Q: The target is the exodeoxyribonuclease 7 small subunit from Anaerobiospirillum thomasii: MSETANVKMSSLEASLRELEELTAKIESGELPVDEAIALYSQGMHKALACRKTLMEMKQKVMQTRAQAGEAMAALNESNGSDDVF

The starting design is a 93-residue minibinder: MSKKDKKDKKERKELRKAFRRLGKIFIRLLLLAAKLIEKTEDPEKIEELFDYIEIAAEAAVETGGEGEFEEEVEMVRREVRRVLEELERRRRR

In silico complex, binder last:
Amino acid sequence: MSETANVKMSSLEASLRELEELTAKIESGELPVDEAIALYSQGMHKALACRKTLMEMKQKVMQTRAQAGEAMAALNESNGSDDVF
Amino acid sequence: MSKKDKKDKKERKELRKAFRRLGKIFIRLLLLAAKLIEKTEDPEKIEELFDYIEIAAEAAVETGGEGEFEEEVEMVRREVRRVLEELERRRRR
Repeated sequence: MSETANVKMSSLEASLRELEELTAKIESGELPVDEAIALYSQGMHKALACRKTLMEMKQKVMQTRAQAGEAMAALNESNGSDDVF
Repeated sequence: MSKKDKKDKKERKELRKAFRRLGKIFIRLLLLAAKLIEKTEDPEKIEELFDYIEIAAEAAVETGGEGEFEEEVEMVRREVRRVLEELERRRRR
């Protein structure tokens, strides 16, 4: 349970690596154009899914940070000039 | 300081790194679609690739527009605009 964030991040990193490899394959120019377009479509779908996952992770972190910021403000000790992303 | 603070900073740093990688992937996809349009003669596939260009451009801007990566975001926006302008000239031809 406490390792859920690490598992999601590892899975996302694997997906990003696969996207970079897929993109490089198309960039090589070795594929017939019809196969390249099909692989492109697959890559775009995967990239959009990764974006959705990242947005969800970011939103969760922003919620947790807002709650922690309220607790830190109550302690009257906000020493860090933490920039909100 | 506290371990909690270090963990939170590491998590945010990893998220920003992932957003940057993904934004670059969308830029590469945008450029690839432009290349593929030049290689195919099928009008339906050309139209499909133009749709993907618009999707990739929007996604790149949205993905790269958060946080402290303003210089990288600006470079991304400039490249997207340049590619879109070039492709719109080709489309209107």

Where do they meet?

A: The site is almost entirely helical. Binder helix 1 lays L15, F19, L22, I25, F26, L29, L32 and L36 along a largely hydrophobic strip that includes target L16, I37, Y40, M44, L48 and L54. Helix 2 runs alongside, and salt bridges reach target E20, E27, D34, R51 and K58. All structures and binding effects here are computed by a model, not measured.

Q: With that design as the parent, what does R16K+D42S do?

A: It is predicted to be neutral, so the parent stays. Neither binder position, 16 in helix 1 or 42 in a loop, holds a lasting contact with the target before or after.

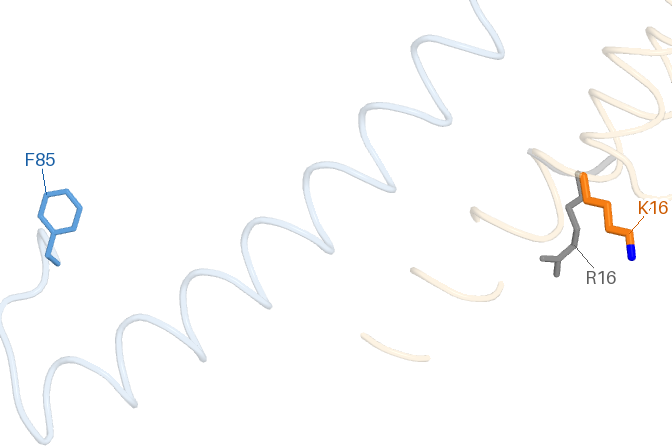
R16K near target F85, with the old side chain in gray, the new one in orange and the target in blue. Each close-up shows one of several predicted models, with close polar atoms joined by dashes; only those that persist from model to model count as bonds in the text.

Q: What about R16M+R21F?

A: Computed binding holds level, and neither mutation is kept. Binder M16 stays clear of the target. F21 gives up the arginine's salt bridge to target E20 but lies against E20 and L16, while binder R28 picks up a bridge to E20, which may compensate.

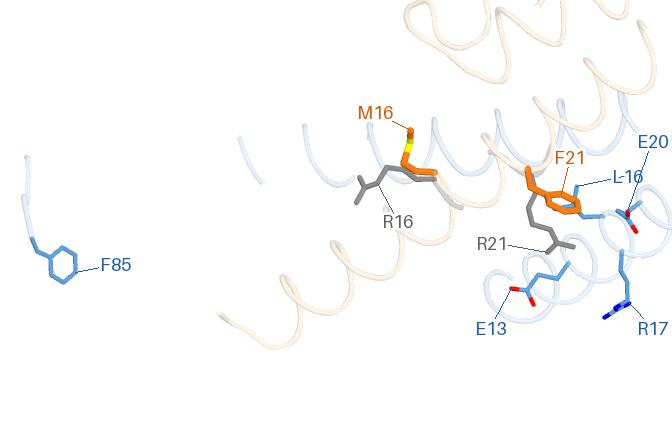
R21F and R16M with target E13, L16, R17 and E20.

Q: And A33V+K45R?

A: Predicted affinity is about the same, so the parent stands. Binder V33, though larger than alanine, only grazes target Y40. In helix 2, R45 still touches target I37 but lacks the lysine's salt bridge to D34, suggesting that this bridge is dispensable.

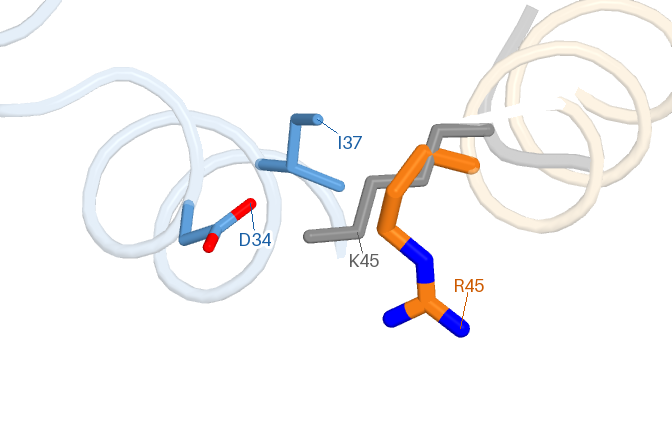
K45R beside target D34 and I37.

Q: How does E14R+T63V fare?

A: It is predicted to boost binding and becomes the parent. Binder E14 only brushed target M9. R14 rests against it, hydrogen-bonds to target N6 and S10, and forms a salt bridge with E13, a charge that glutamate would repel. In helix 2, V63 settles against target R51, which threonine hardly reached. Both changes look useful, but their contributions cannot be separated.

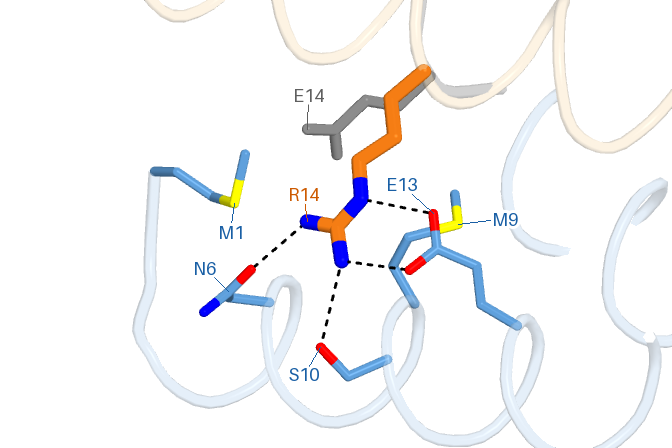
E14R among target N6, M9, S10 and E13.

Q: What happens with K7A+Y52A?

A: The pair is predicted to be neutral and is set aside. Binder position 7 only skims the start of the target chain either way. In helix 2, Y52 covered target Y40, S41 and M44 and hydrogen-bonded to S41, whereas alanine reaches only Y40. Binder L49 now also meets Y40, perhaps offsetting the loss.

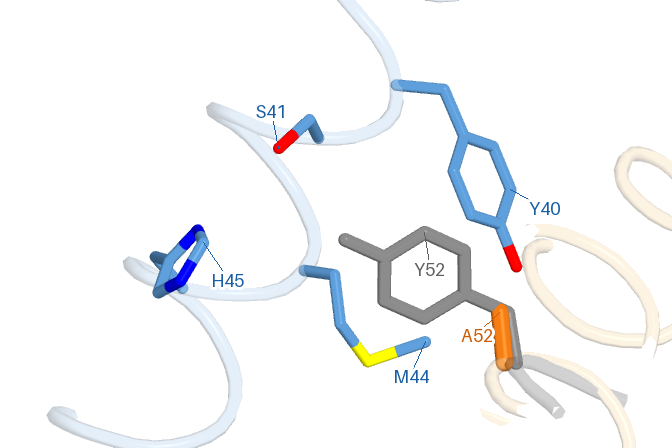
Y52A facing target Y40, S41, M44 and H45.

Q: What is the effect of L15I+L32Y?

A: Computed binding goes down, and the parent stays. Binder I15 trades leucine's contacts with target M9, M57 and K58 for one with V61. Y32 hydrogen-bonds to the backbone of target I26 and still touches I26 and E27, but leaves T23 and Y40. Either loss of packing could be responsible.

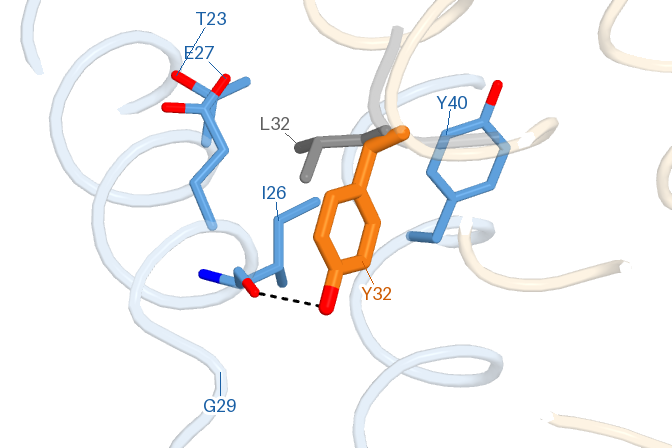
L32Y with target T23, I26, E27 and Y40.

Q: And K4E+L15I?

A: Predicted affinity hardly moves, so neither is adopted. Binder position 4 has no persistent target contact as lysine or glutamate, and I15 retains only target M57. Since isoleucine is tolerated here, the previous drop more likely involves Y32, whose ring may fit leucine's place poorly.

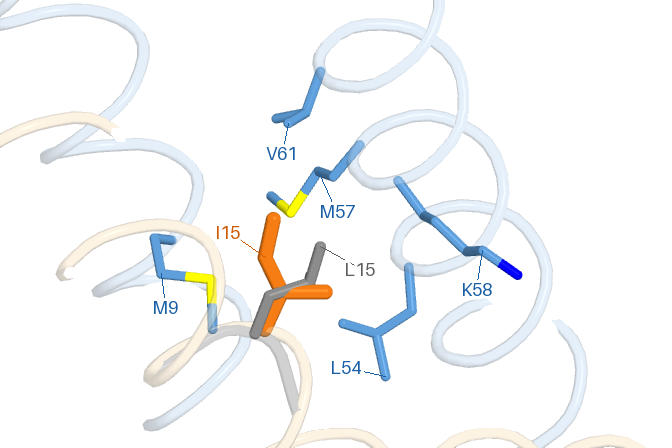
L15I near target M9, M57, K58 and V61.

Q: What does K39Q+Y52A give?

A: Computed binding is essentially unchanged, as is the parent. At the end of helix 1, Q39 leans on target V33 as lysine did, so the charge seems unnecessary. Binder A52 again keeps only target Y40, further evidence that the tyrosine's many contacts add little overall.

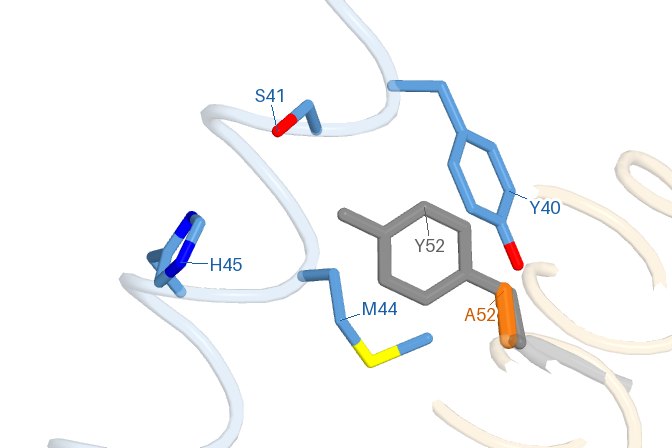
Y52A opposite target Y40, S41 and M44.

Q: How about R28Y+Y52L?

A: This mutant is predicted to diminish binding and is dropped. Binder Y28 touches target T23 and E27, replacing the salt bridge to E27 with a hydrogen bond. L52 keeps the tyrosine's packing partners but loses the hydrogen bond to target S41. Alanine lacks that bond too, so suspicion falls on Y28 or leucine's shape. Farther off, binder E62 and E66 lose contact with target M55 and K58, respectively.

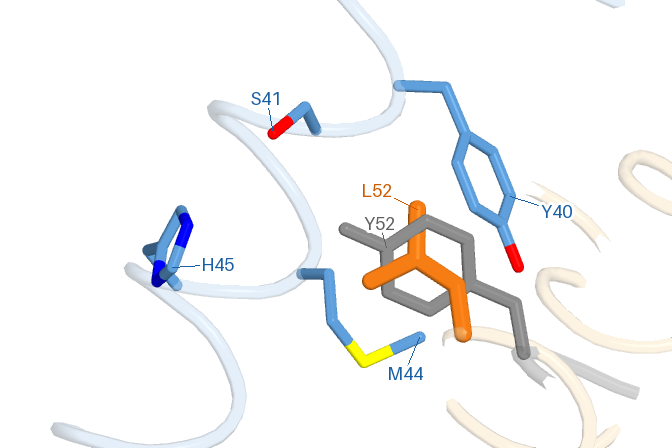
L52 replacing Y52 beside target Y40, S41 and M44.

Q: What comes of L22W+F26L?

A: Predicted affinity falls, so the parent is retained. Both positions lie midway along helix 1. Binder L22 nestled among target L16, A47, C50, R51 and L54. Tryptophan hydrogen-bonds to the A47 backbone but no longer packs with A47 or C50. Binder F26 spanned target M44, A47, L48 and R51, and leucine holds none of them. Enlarging one side chain while shrinking the other probably spoils a close hydrophobic fit.

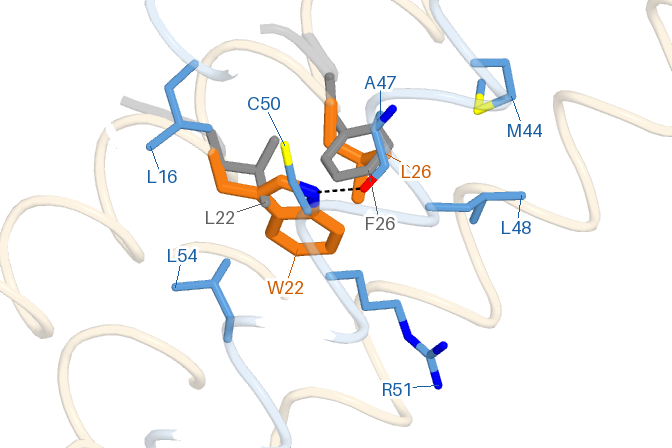
L22W and F26L with target L16, M44, A47, L48, C50, R51 and L54.

Q: And L15V+A56F?

A: The combination is predicted to be deleterious and is discarded. The shorter binder V15 only grazes target M9, L54 and M57. In helix 2, F56 reaches target Y40 and M44, but binder F26 loses M44 and L48. The new ring may displace F26, although the thinner packing at 15 could also explain the result.

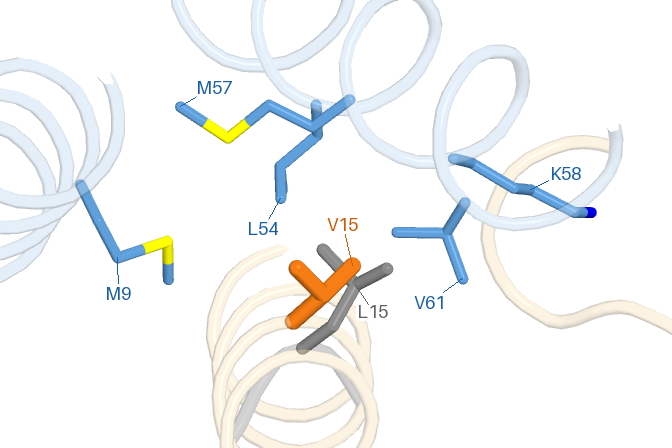
L15V near target M9, L54, M57 and K58.

Q: What does L32Q+Y52F do?

A: Computed binding stays about level, and the parent carries on. Binder Q32 loses target T23 but keeps I26, E27 and Y40, so a flexible polar side chain can apparently stand in for leucine. F52 preserves the ring's contacts and adds target H45, without the hydrogen bond to S41.

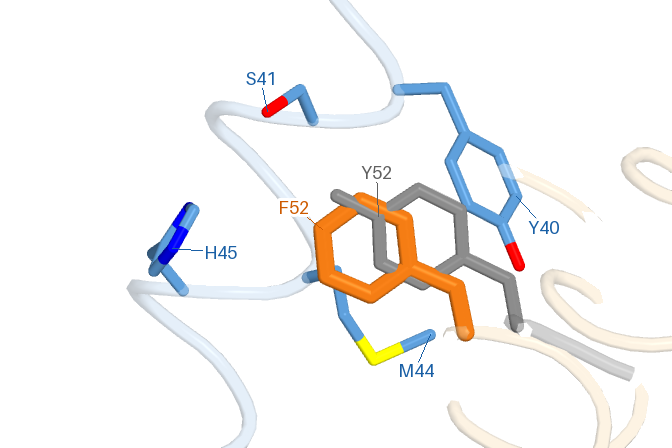
Y52F against target Y40, S41, M44 and H45.

Q: How does E11Q+L30D turn out?

A: Computed binding goes up, and this mutant becomes the parent. In helix 1, E11 scarcely reached target V61, while the uncharged Q11 rests on target M1. Binder position 30 only brushes target Y40 as either leucine or aspartate. Elsewhere, binder L49 gains target Y40 and binder E66 loses target K58. These small shifts do not clearly explain the gain or assign it to either mutation.

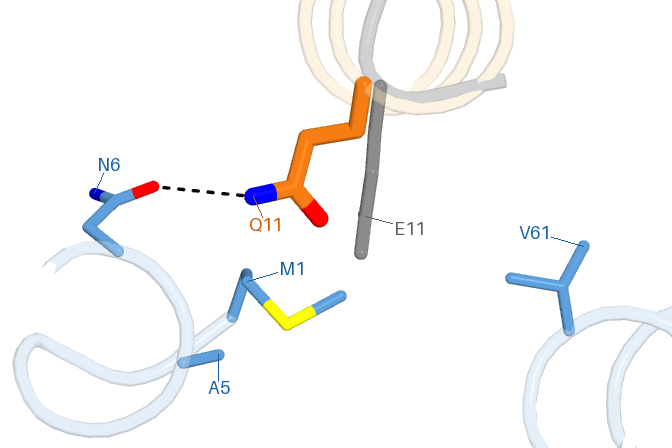
E11Q with target M1, A5, N6 and V61.

Q: What about F19V+F26W?

A: Predicted affinity falls sharply, and the parent stays. Binder F19 lay across target L54, M55 and K58, but valine reaches only L54. W26 keeps all four of phenylalanine's partners, yet binder A18 loses target L54 and binder I55 loses target L48. A gap at 19 and extra bulk at 26 may together unseat the helices.

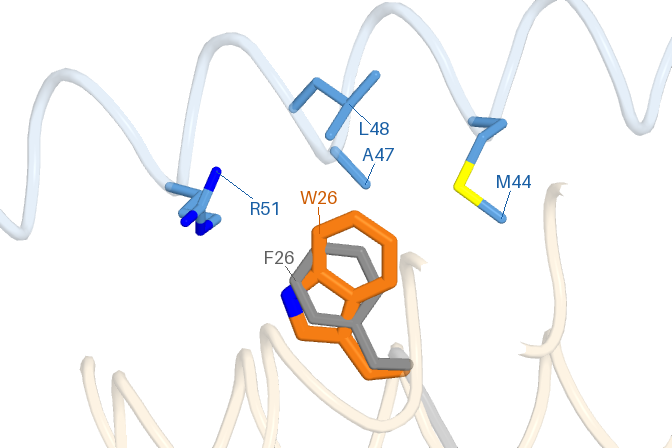
F26W facing target M44, A47, L48 and R51.

Q: And R21A+A56V?

A: It is predicted to diminish binding and is not kept. Binder A21 loses the salt bridge to target E20 and most of its contact with L16. Phenylalanine was tolerated there, so reach may matter more than charge. V56 meets target M44 while binder F26 loses it, as happened with F56, so crowding is another plausible cause.

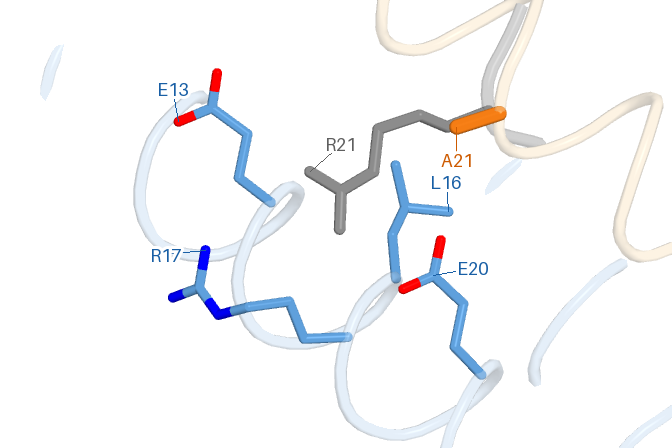
R21A near target E13, L16, R17 and E20.

Q: What is the result of R28D+E48W?

A: It is predicted to be neutral, leaving the parent in place. Binder D28 still touches target T23 but cannot form a salt bridge with E27. In helix 2, W48 lies against target I37 and S41, where glutamate made almost no contact, and binder Y52 switches its hydrogen bond from target S41 to H45. Either the new packing offsets the lost bridge or the bridge matters little.

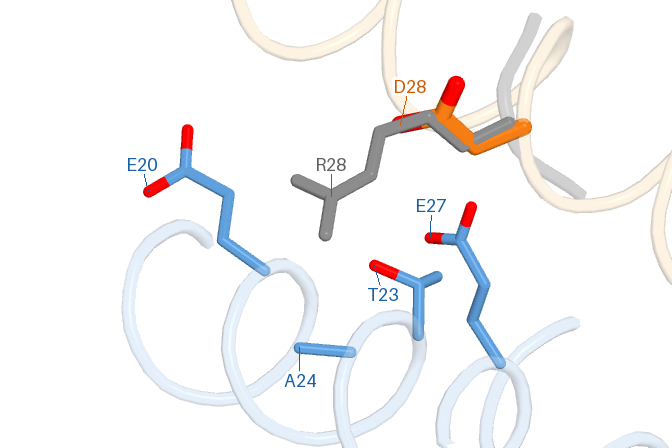
R28D with target E20, T23, A24 and E27.

Q: How does F19Y+A59T fare?

A: Computed binding goes down, so neither is carried forward. Binder Y19 hydrogen-bonds to the backbone of target L54 and M55 but no longer packs with M55. In helix 2, T59 contacts target R51 while binder V63 loses it. The hydroxyl may suit a hydrophobic patch poorly, or threonine may displace V63.

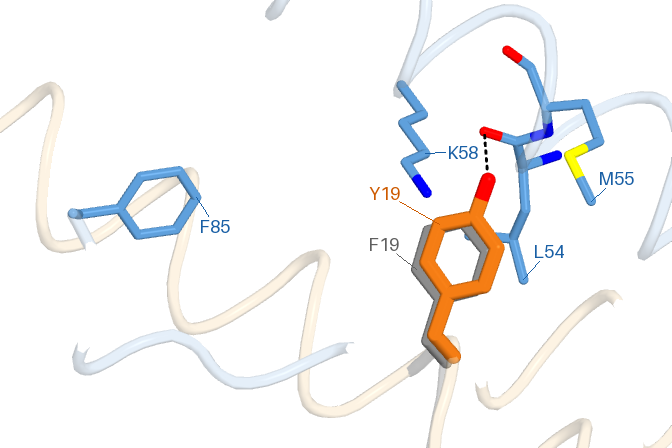
F19Y beside target L54, M55 and K58.

Q: Which design is best overall?

A: The one carrying E11Q+E14R+L30D+T63V, whose predicted binding is far above the start's, with a confidently modelled interface: MSKKDKKDKKQRKRLRKAFRRLGKIFIRLDLLAAKLIEKTEDPEKIEELFDYIEIAAEAAVEVGGEGEFEEEVEMVRREVRRVLEELERRRRR

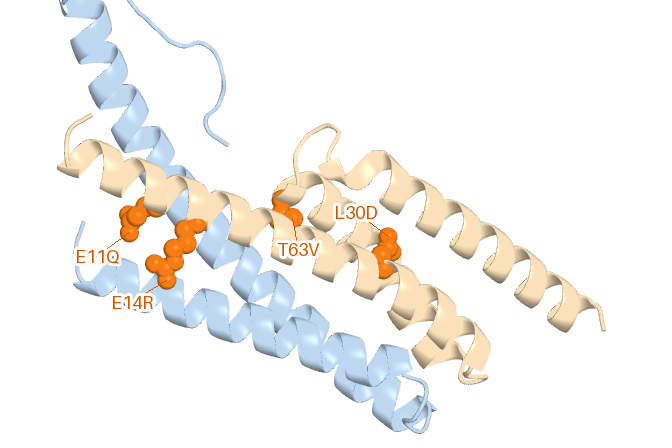
The final complex, with the target in pale blue, the binder in pale orange and the side chains that differ from the start as orange spheres.

Q: What does this target want from a binder?

A: The predictions favor a closely fitted hydrophobic face on helix 1: F19 over target L54 and M55, L22 between target L16 and L54, and F26 over target M44 and L48. Binder I25, L29 and L36 extend that face, though they are never varied. Around it, they favor leucine or isoleucine at binder 15, a large side chain at 21, and leucine or glutamine at 32. The predicted gains come with R14, facing target E13, plus V63 against target R51, and with Q11 plus D30. Binder 52 accepts alanine or phenylalanine, and the salt bridges from 21, 28 and 45 each appear replaceable.

Because the mutations come in pairs, the cautions are inferences. The predictions argue against reshaping binder 19, 22 or 26, enlarging A56, and placing tyrosine at 28 or 32, even where a new hydrogen bond comes in exchange.